The DUF961 family protein from Listeria poses a mixed chemical problem: at this site, hydrophobic side chains lie among charged groups and exposed backbone. A binder must cover the greasy surface without leaving polar atoms short of partners. All structures and binding outcomes here come from computation, and none has been measured.

Target sequence: MEKIALKASEMNLVFGGKDESKDVYAGYGRARQLTHRYIRAFGADFPSGADILIPASAGEKELKYKTKIRLVNPYAVPATRRIDSNNALVDWTIHVDDVIPF

Starting nanobody: QVQLQESGGGLVQAGGSLRLSCAASRSILNILIMNWYRQPPGMQRELVATIFIGGLTYYADSVKGRFTISRDRARNTVYLQMNSLKPEDTGVYYCNAQRRIGPGGGTLAYWGQGTQVTVSS

This is the structural model for those sequences.
């Protein structure tokens, strides 16, 4: 399945929290480096919450719960997760270049 | 389990219009994403248009301005209005649904059997 480019101006999202356990790292041990920060957001198109990954290079975001946010260059990215030998789920993550409060 | 049935395909002259329908066997209220794909003759299947549960849409560049995805929740049906058709739009059109599973974020994918669209010059 293909990733889906999203129109940021048509998304109405509010900040829903951080979860550092979902941040993404590369490497091992002391060479381990943060590559992406995770945030959760809510909007009509993501009723269970949107899972958003922001590059570490965009910097840490200080956001309050329910702050309106805009995504920069968002894509919805599917990933298949096998349940068993015959069944799989698709997990959806939004990748962005940045997140801007407004 | 969701069953999807496409209809509305056929033969049309270039410049013409067709409206495809994708009827779902169950309510589309818990379907996170509905997609239209197409497979041109001898080519790989490609994404054409998407509608999210809240109404957010996506279109491939090759169809922007000509195609419109929409839905009718009462009829559990998603439509693809195809205007200004070109011979390049020829192919089998497939409906795809991503149904939410519980309160988590994952989906199950469902595919229709396809409907043929042929655009003559």
């Amino acid at each position: 399945m293909e990733k889906i480019a999203l129109k940021a101006s048509e998304m109405n999202l509010v900040f829903g929290g951080k979860d550092e356990s979902k941040d993404v790292y590369a490497g091992y041990g002391r060479a381990r480096q943060l590559t992406h920060r995770y945030i959760r957001a809510f909007g009509a198109d993501f009723p269970s919450g949107a899972d958003i990954l922001i590059p570490a290079s965009a910097g840490e975001k200080e956001l309050k719960y329910k702050t309106k946010i805009r995504l920069v260059n968002p894509y919805a990215v599917p990933a298949t997760r096998r349940i068993d030998s015959n069944n799989a789920l698709v997990d959806w993550t939004i990748h962005v270049d940045d997140v801007i409060p407004f | 389990q969701v069953q999807l049935q496409e209809s509305g395909g056929g033969l049309v002259q270039a410049g013409g219009s067709l409206r495809l329908s994708c009827a779902a066997s169950r309510s589309i209220l818990n379907i996170l994403i509905m997609n239209w794909y197409r497979q041109p003759p001898g080519m790989q299947r490609e994404l054409v248009a998407t509608i999210f549960i809240g109404g957010l849409t996506y279109y491939a560049d090759s169809v922007k301005g000509r195609f419109t995805i929409s839905r009718d929740r009462a009829r559990n049906t998603v439509y693809l209005q195809m205007n200004s058709l070109k011979p390049e739009d020829t192919g089998v059109y497939y409906c795809n649904a991503q149904r939410r599973i519980g309160p988590g974020g994952g989906t199950l994918a469902y595919w229709g059997q396809g409907t043929q669209v042929t655009v003559s010059s």

Numbering is sequential along each chain, rather than by an antibody scheme. Initially, the binder's CDR2 loop sits around target Asp45, while CDR3 runs alongside target Leu89 to Trp92. Each mutant is built from the incumbent, the best design so far.

## Positions 53, 98 and 105

Q: What do p.Ile53Val in CDR2 and p.Gln98His and p.Gly105Thr in CDR3 do together?

A: They are expected to enhance affinity, and all carry forward. Val53 keeps isoleucine's contacts with target Asp45 and Pro47. His98 adds packing on target Val90 and a hydrogen bond to Trp92. Thr105, replacing a barely engaged glycine, hydrogen-bonds to target Asp51 and the Trp92 backbone. The new bonds plausibly help, though no substitution is isolated.

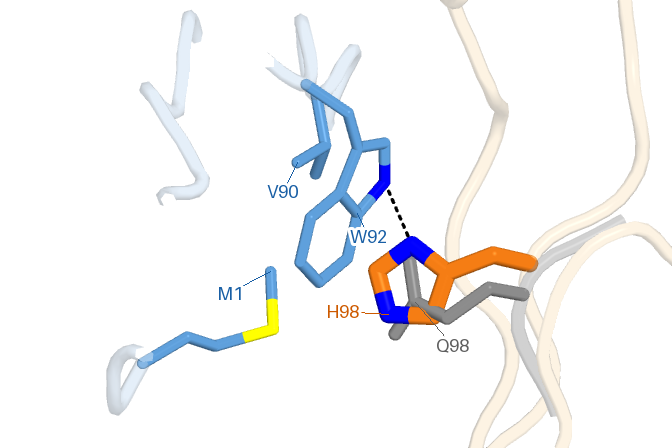
Binder p.Gln98His beside target Met1, Val90 and Trp92, with the old side chain gray, the new orange and target residues blue. These views use one predicted model apiece and draw its polar contacts as dashes; the text counts only contacts that most of the models share.

## Position 107

Q: How does p.Thr107Asp in CDR3 fare?

A: It underperforms badly in silico, with no reliable pose, and is dropped. Thr107 hydrogen-bonds to the target's Val90 backbone and to Trp92, which it also packs against. Aspartate lacks threonine's hydroxyl donor and methyl group, and burying its charge is probably costly.

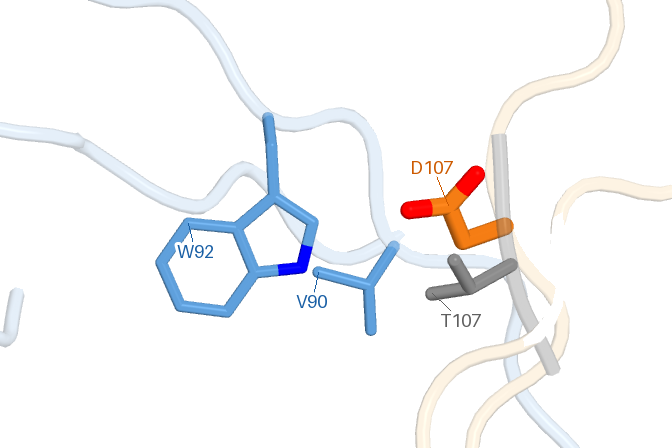
Binder p.Thr107Asp with target Val90 and Trp92.

## Position 56

Q: What happens with p.Leu56Phe in CDR2?

A: It is expected to reduce affinity sharply, so leucine stays. Leu56 contacts target Leu6, Glu10 and Met11, and its backbone bonds to Asp45. Phenylalanine reaches Lys7 but loses Asp45, suggesting that the ring displaces the loop.

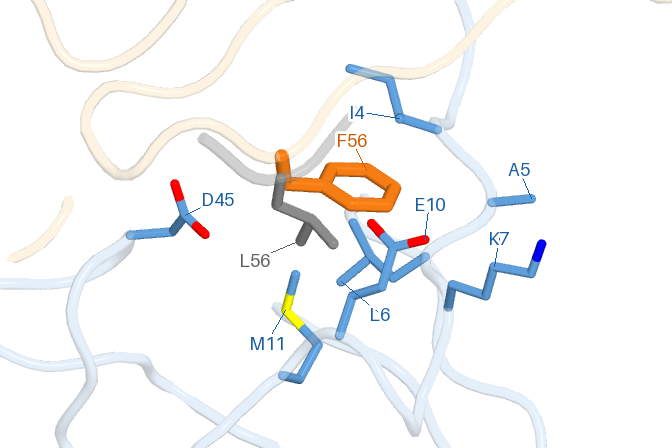
Binder p.Leu56Phe with target Leu6, Lys7, Glu10, Met11 and Asp45.

## Positions 52, 56 and 58

Q: What about p.Phe52Ile, p.Leu56Tyr and p.Tyr58Phe in CDR2?

A: The mutant falls far below the incumbent in silico and cannot be placed with confidence. The original residues cover target Ile4 to Leu6, Asp45 and Phe46. Another ring at 56 may contribute, but the causes cannot be separated.

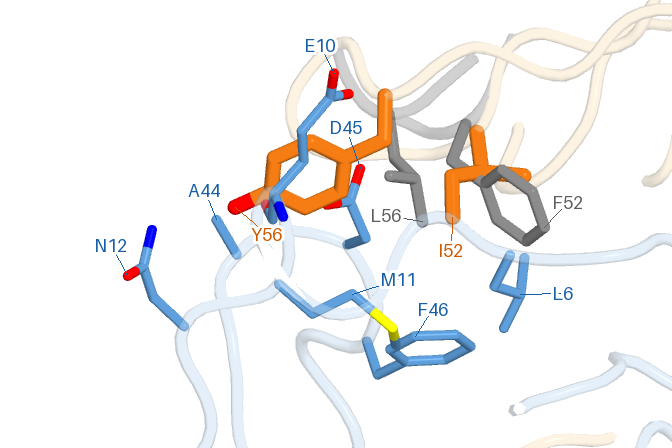
Binder p.Leu56Tyr and p.Phe52Ile, overlaid on the incumbent's pose, with target Leu6, Met11, Asp45 and Phe46.

## Position 106

Q: What does p.Gly106Arg do in CDR3?

A: It outperforms in silico and joins the incumbent. Glycine only grazes target Val90 and Asp91, whereas arginine forms a salt bridge with Asp91. That apparently outweighs binder Leu108 losing contact with target Leu89.

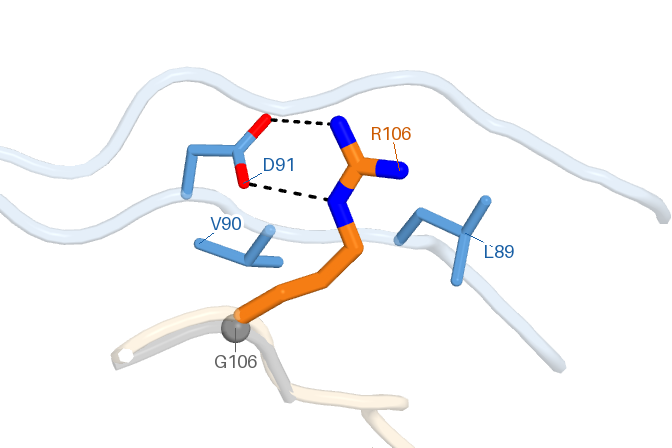
Binder p.Gly106Arg with target Leu89, Val90 and Asp91.

## Position 52

Q: How does p.Phe52Leu compare?

A: A large reduction in affinity is expected, and the incumbent stands. Leucine keeps target Asp45 and Phe46 but loses Ile4 and Leu6. It seems too small to span this hydrophobic patch.

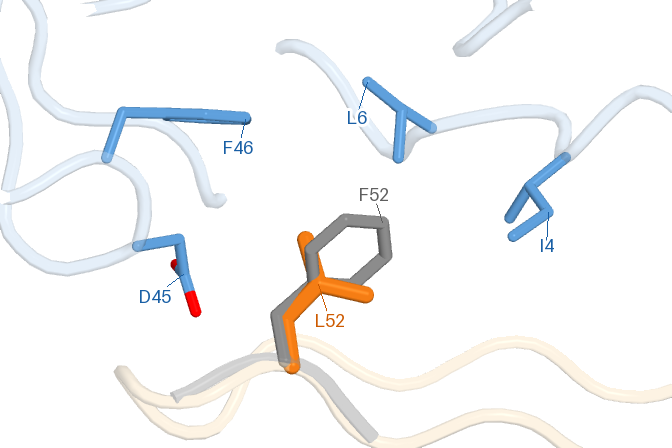
Binder p.Phe52Leu with target Ile4, Leu6, Asp45 and Phe46.

## Positions 50, 58 and 109

Q: What follows from p.Thr50Val and p.Tyr58Phe in CDR2, plus p.Ala109Ile in CDR3?

A: The mutant underperforms heavily in silico and is discarded. Val50 gains packing on target Ile4, Ile109 gains Val90, and Phe58 keeps tyrosine's contacts. Binder Thr107 stops packing on target Trp92, but the contacts hardly explain so large a drop.

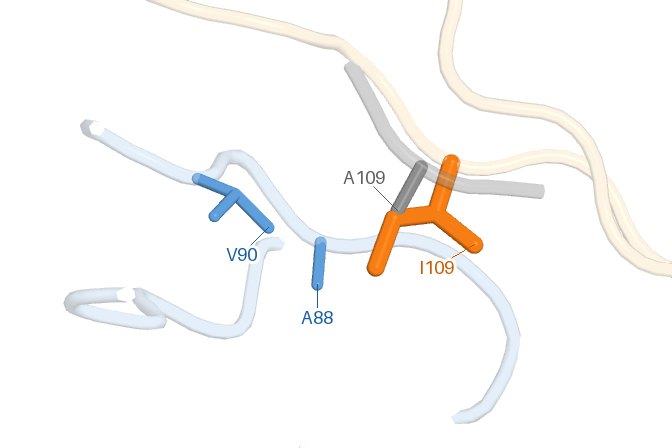
Binder p.Ala109Ile with target Ala88 and Val90.

## Positions 32, 54 and 101

Q: What if p.Leu32Ile, p.Gly54Ile and p.Ile101Met alter all three CDRs?

A: Predicted affinity falls steeply, no dependable pose emerges, and none is kept. Leu32 and Ile101 make only glancing contacts, while Gly54's backbone bonds to target Asp45. A branched residue could strain that turn, though this is not tested alone.

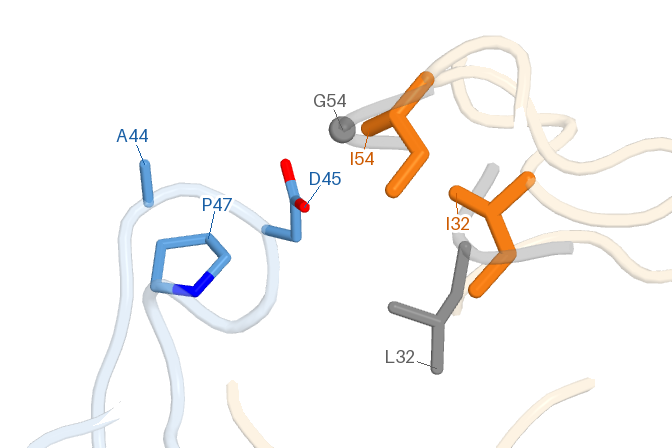
Binder p.Gly54Ile and p.Leu32Ile with target Ala44, Asp45 and Pro47.

## Positions 98, 100 and 105

Q: How do p.His98Gln, p.Arg100Lys and p.Thr105Ser affect CDR3?

A: They roughly match the incumbent in silico and are not adopted. Gln98 loses target Val90, Lys100 preserves arginine's hydrogen bond to Ser48, and Ser105 keeps Asp51 while adding a bond to the Gly49 backbone. Gains and losses may cancel.

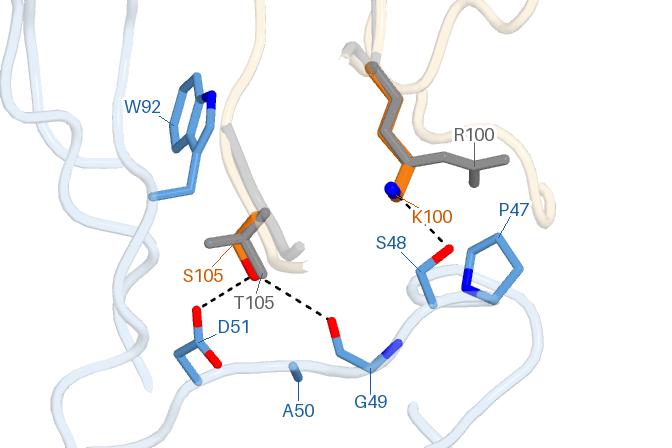
Binder p.Thr105Ser and p.Arg100Lys with target Ser48, Gly49, Asp51 and Trp92.

## Positions 33 and 52

Q: What comes of p.Ile33Leu in CDR1 with p.Phe52Trp?

A: The pair is expected to enhance affinity and carries forward. Leu33 packs on target Trp92, as isoleucine does. Trp52 gives up target Ile4 but adds Ala76 and Trp92, and binder Thr57 gains a hydrogen bond to target Lys7. The broader ring may fill the patch better, although credit belongs to the pair.

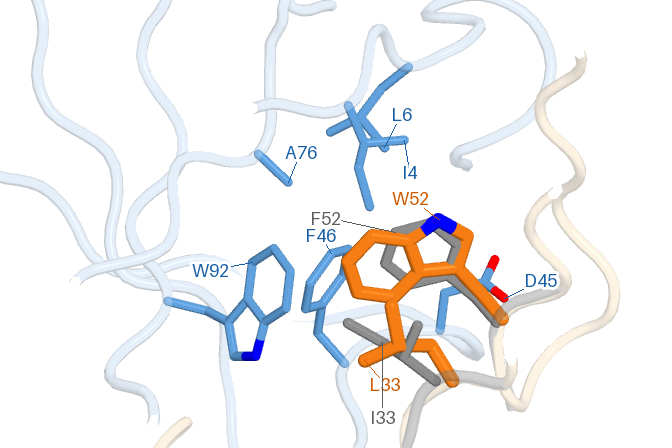
Binder p.Phe52Trp and p.Ile33Leu with target Ile4, Leu6, Phe46, Ala76 and Trp92.

## Position 106 again

Q: What is the effect of p.Arg106Phe?

A: Expected affinity is about unchanged, and arginine stays. Phenylalanine gives up the salt bridge to target Asp91, but packs along Leu89 to Asp91 and removes a positive charge near target Arg81. Packing apparently can stand in for charge pairing.

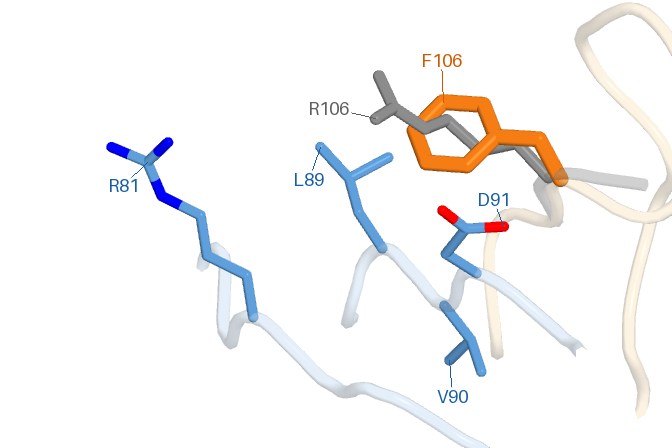
Binder p.Arg106Phe with target Arg81, Leu89, Val90 and Asp91.

## Positions 33, 35 and 100

Q: How do p.Leu33Phe and p.Asn35Arg in CDR1 fare with p.Arg100Lys?

A: They underperform by a wide margin in silico and are set aside. Lys100 retains target Ser48, while Phe33 and Arg35 both press on target Ile4. Binder Leu47 loses its backbone bond to target Glu2, and binder Trp52 loses Ala76, which suggests crowding.

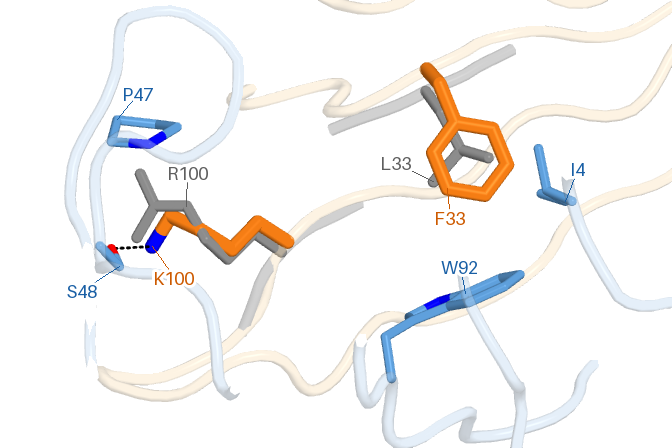
Binder p.Arg100Lys and p.Leu33Phe with target Ile4, Ser48 and Trp92.

## Positions 53, 55 and 56

Q: What do p.Val53His, p.Gly55Arg and p.Leu56Val do to CDR2?

A: They are expected to reduce affinity greatly, leaving the incumbent in place. Arg55 keeps the backbone bond to target Asp45, but His53 stops packing there. The shorter Val56 loses target Leu6, Lys7 and Met11, so reduced coverage probably contributes.

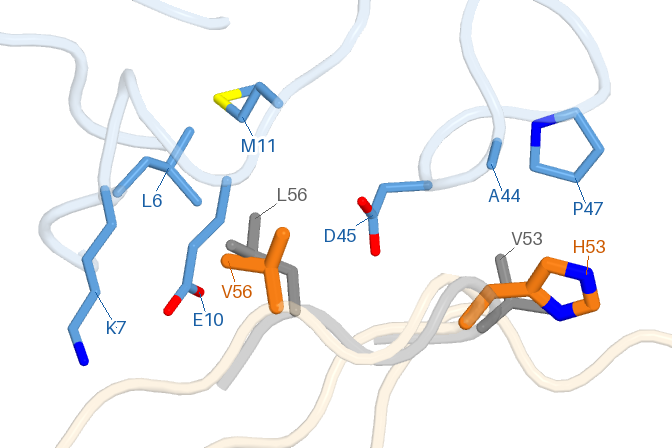
Binder p.Leu56Val and p.Val53His with target Leu6, Lys7, Met11, Asp45 and Pro47.

## Positions 32, 52 and 58

Q: What about p.Leu32Phe, p.Trp52Phe and p.Tyr58Trp?

A: This mutant underperforms in silico and is not retained. Phe32 gains packing on target Phe46 and Trp92, but Phe52 loses both, plus Ala76, while regaining Ile4. Trp58 keeps tyrosine's contacts. Hydrogen bonds to target Glu2 and Lys7 also vanish, so the rearranged rings may seat less well.

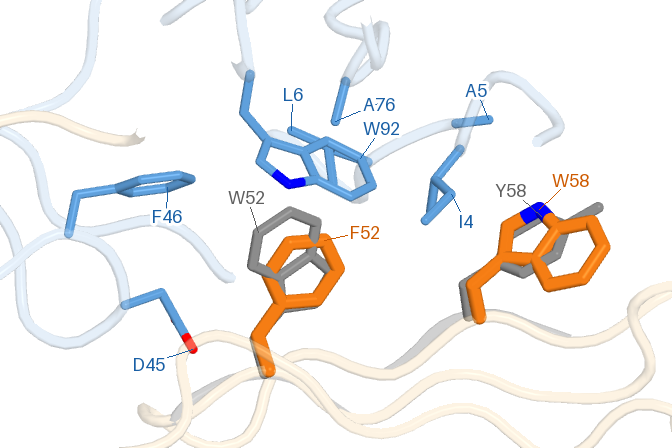
Binder p.Trp52Phe and p.Tyr58Trp with target Ile4, Ala5, Phe46, Ala76 and Trp92.

## Positions 53, 54 and 104

Q: How do p.Val53Pro, p.Gly54Arg and p.Gly104Leu perform?

A: Far weaker binding is predicted, so the incumbent remains. Pro53 loses target Pro47, Arg54 adds Ala44 while keeping its Asp45 bond, and Leu104 merely brushes Arg40. Adding a proline and removing glycines may strain the loops.

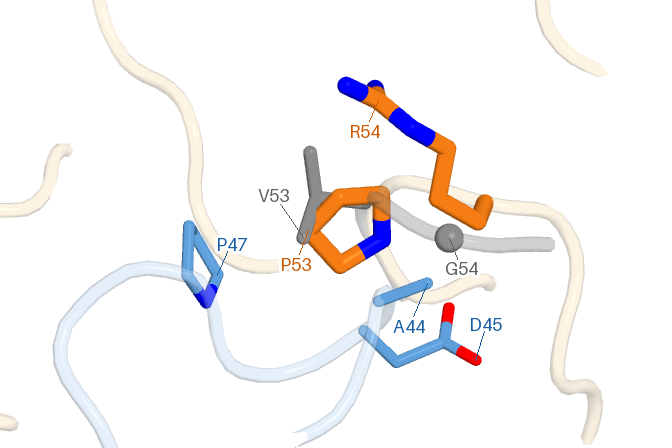
Binder p.Val53Pro and p.Gly54Arg with target Ala44, Asp45 and Pro47.

## Positions 54 and 106

Q: What results from p.Gly54Glu with p.Arg106His?

A: The pair underperforms severely in silico and is dropped. His106 trades the salt bridge to target Asp91 for a hydrogen bond. Glu54 brings negative charge against target Asp45, and binder Leu56 loses its bond there. Since phenylalanine is tolerated at 106, position 54 is the likelier cause.

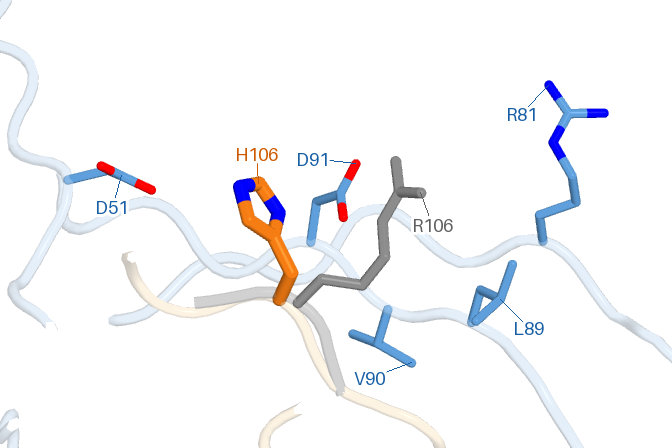
Binder p.Arg106His with target Asp51, Arg81 and Asp91.

## The overall best design

The best design carries p.Ile33Leu, p.Phe52Trp, p.Ile53Val, p.Gln98His, p.Gly105Thr and p.Gly106Arg. It far outperforms the start in silico, with a confidently predicted interface.

Final sequence: QVQLQESGGGLVQAGGSLRLSCAASRSILNILLMNWYRQPPGMQRELVATIWVGGLTYYADSVKGRFTISRDRARNTVYLQMNSLKPEDTGVYYCNAHRRIGPGTRTLAYWGQGTQVTVSS

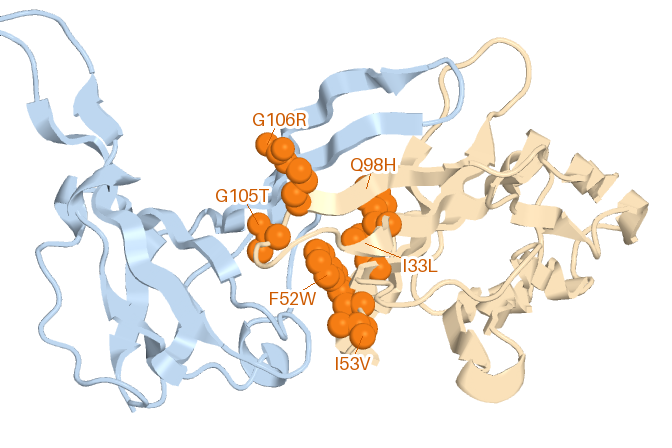
The final complex, with the target pale blue, the binder pale orange and side chains that differ from the start as orange spheres.

## What this target wants

In CDR2, the predictions favor a large aromatic at 52 against target Leu6 and Phe46, leucine at 56, and a backbone that hydrogen-bonds to target Asp45 from positions 54 to 56. In CDR3, they favor Thr107 against target Val90 and Trp92, a small hydroxyl side chain at 105 for target Asp51, and arginine or phenylalanine at 106 beside target Asp91.

They disfavor aspartate at 107, leucine at 52 and a ring at 56. Replacing Gly54 or Gly55, or adding bulk at 33 and 35, also looks unfavorable, though that evidence comes only from combined substitutions.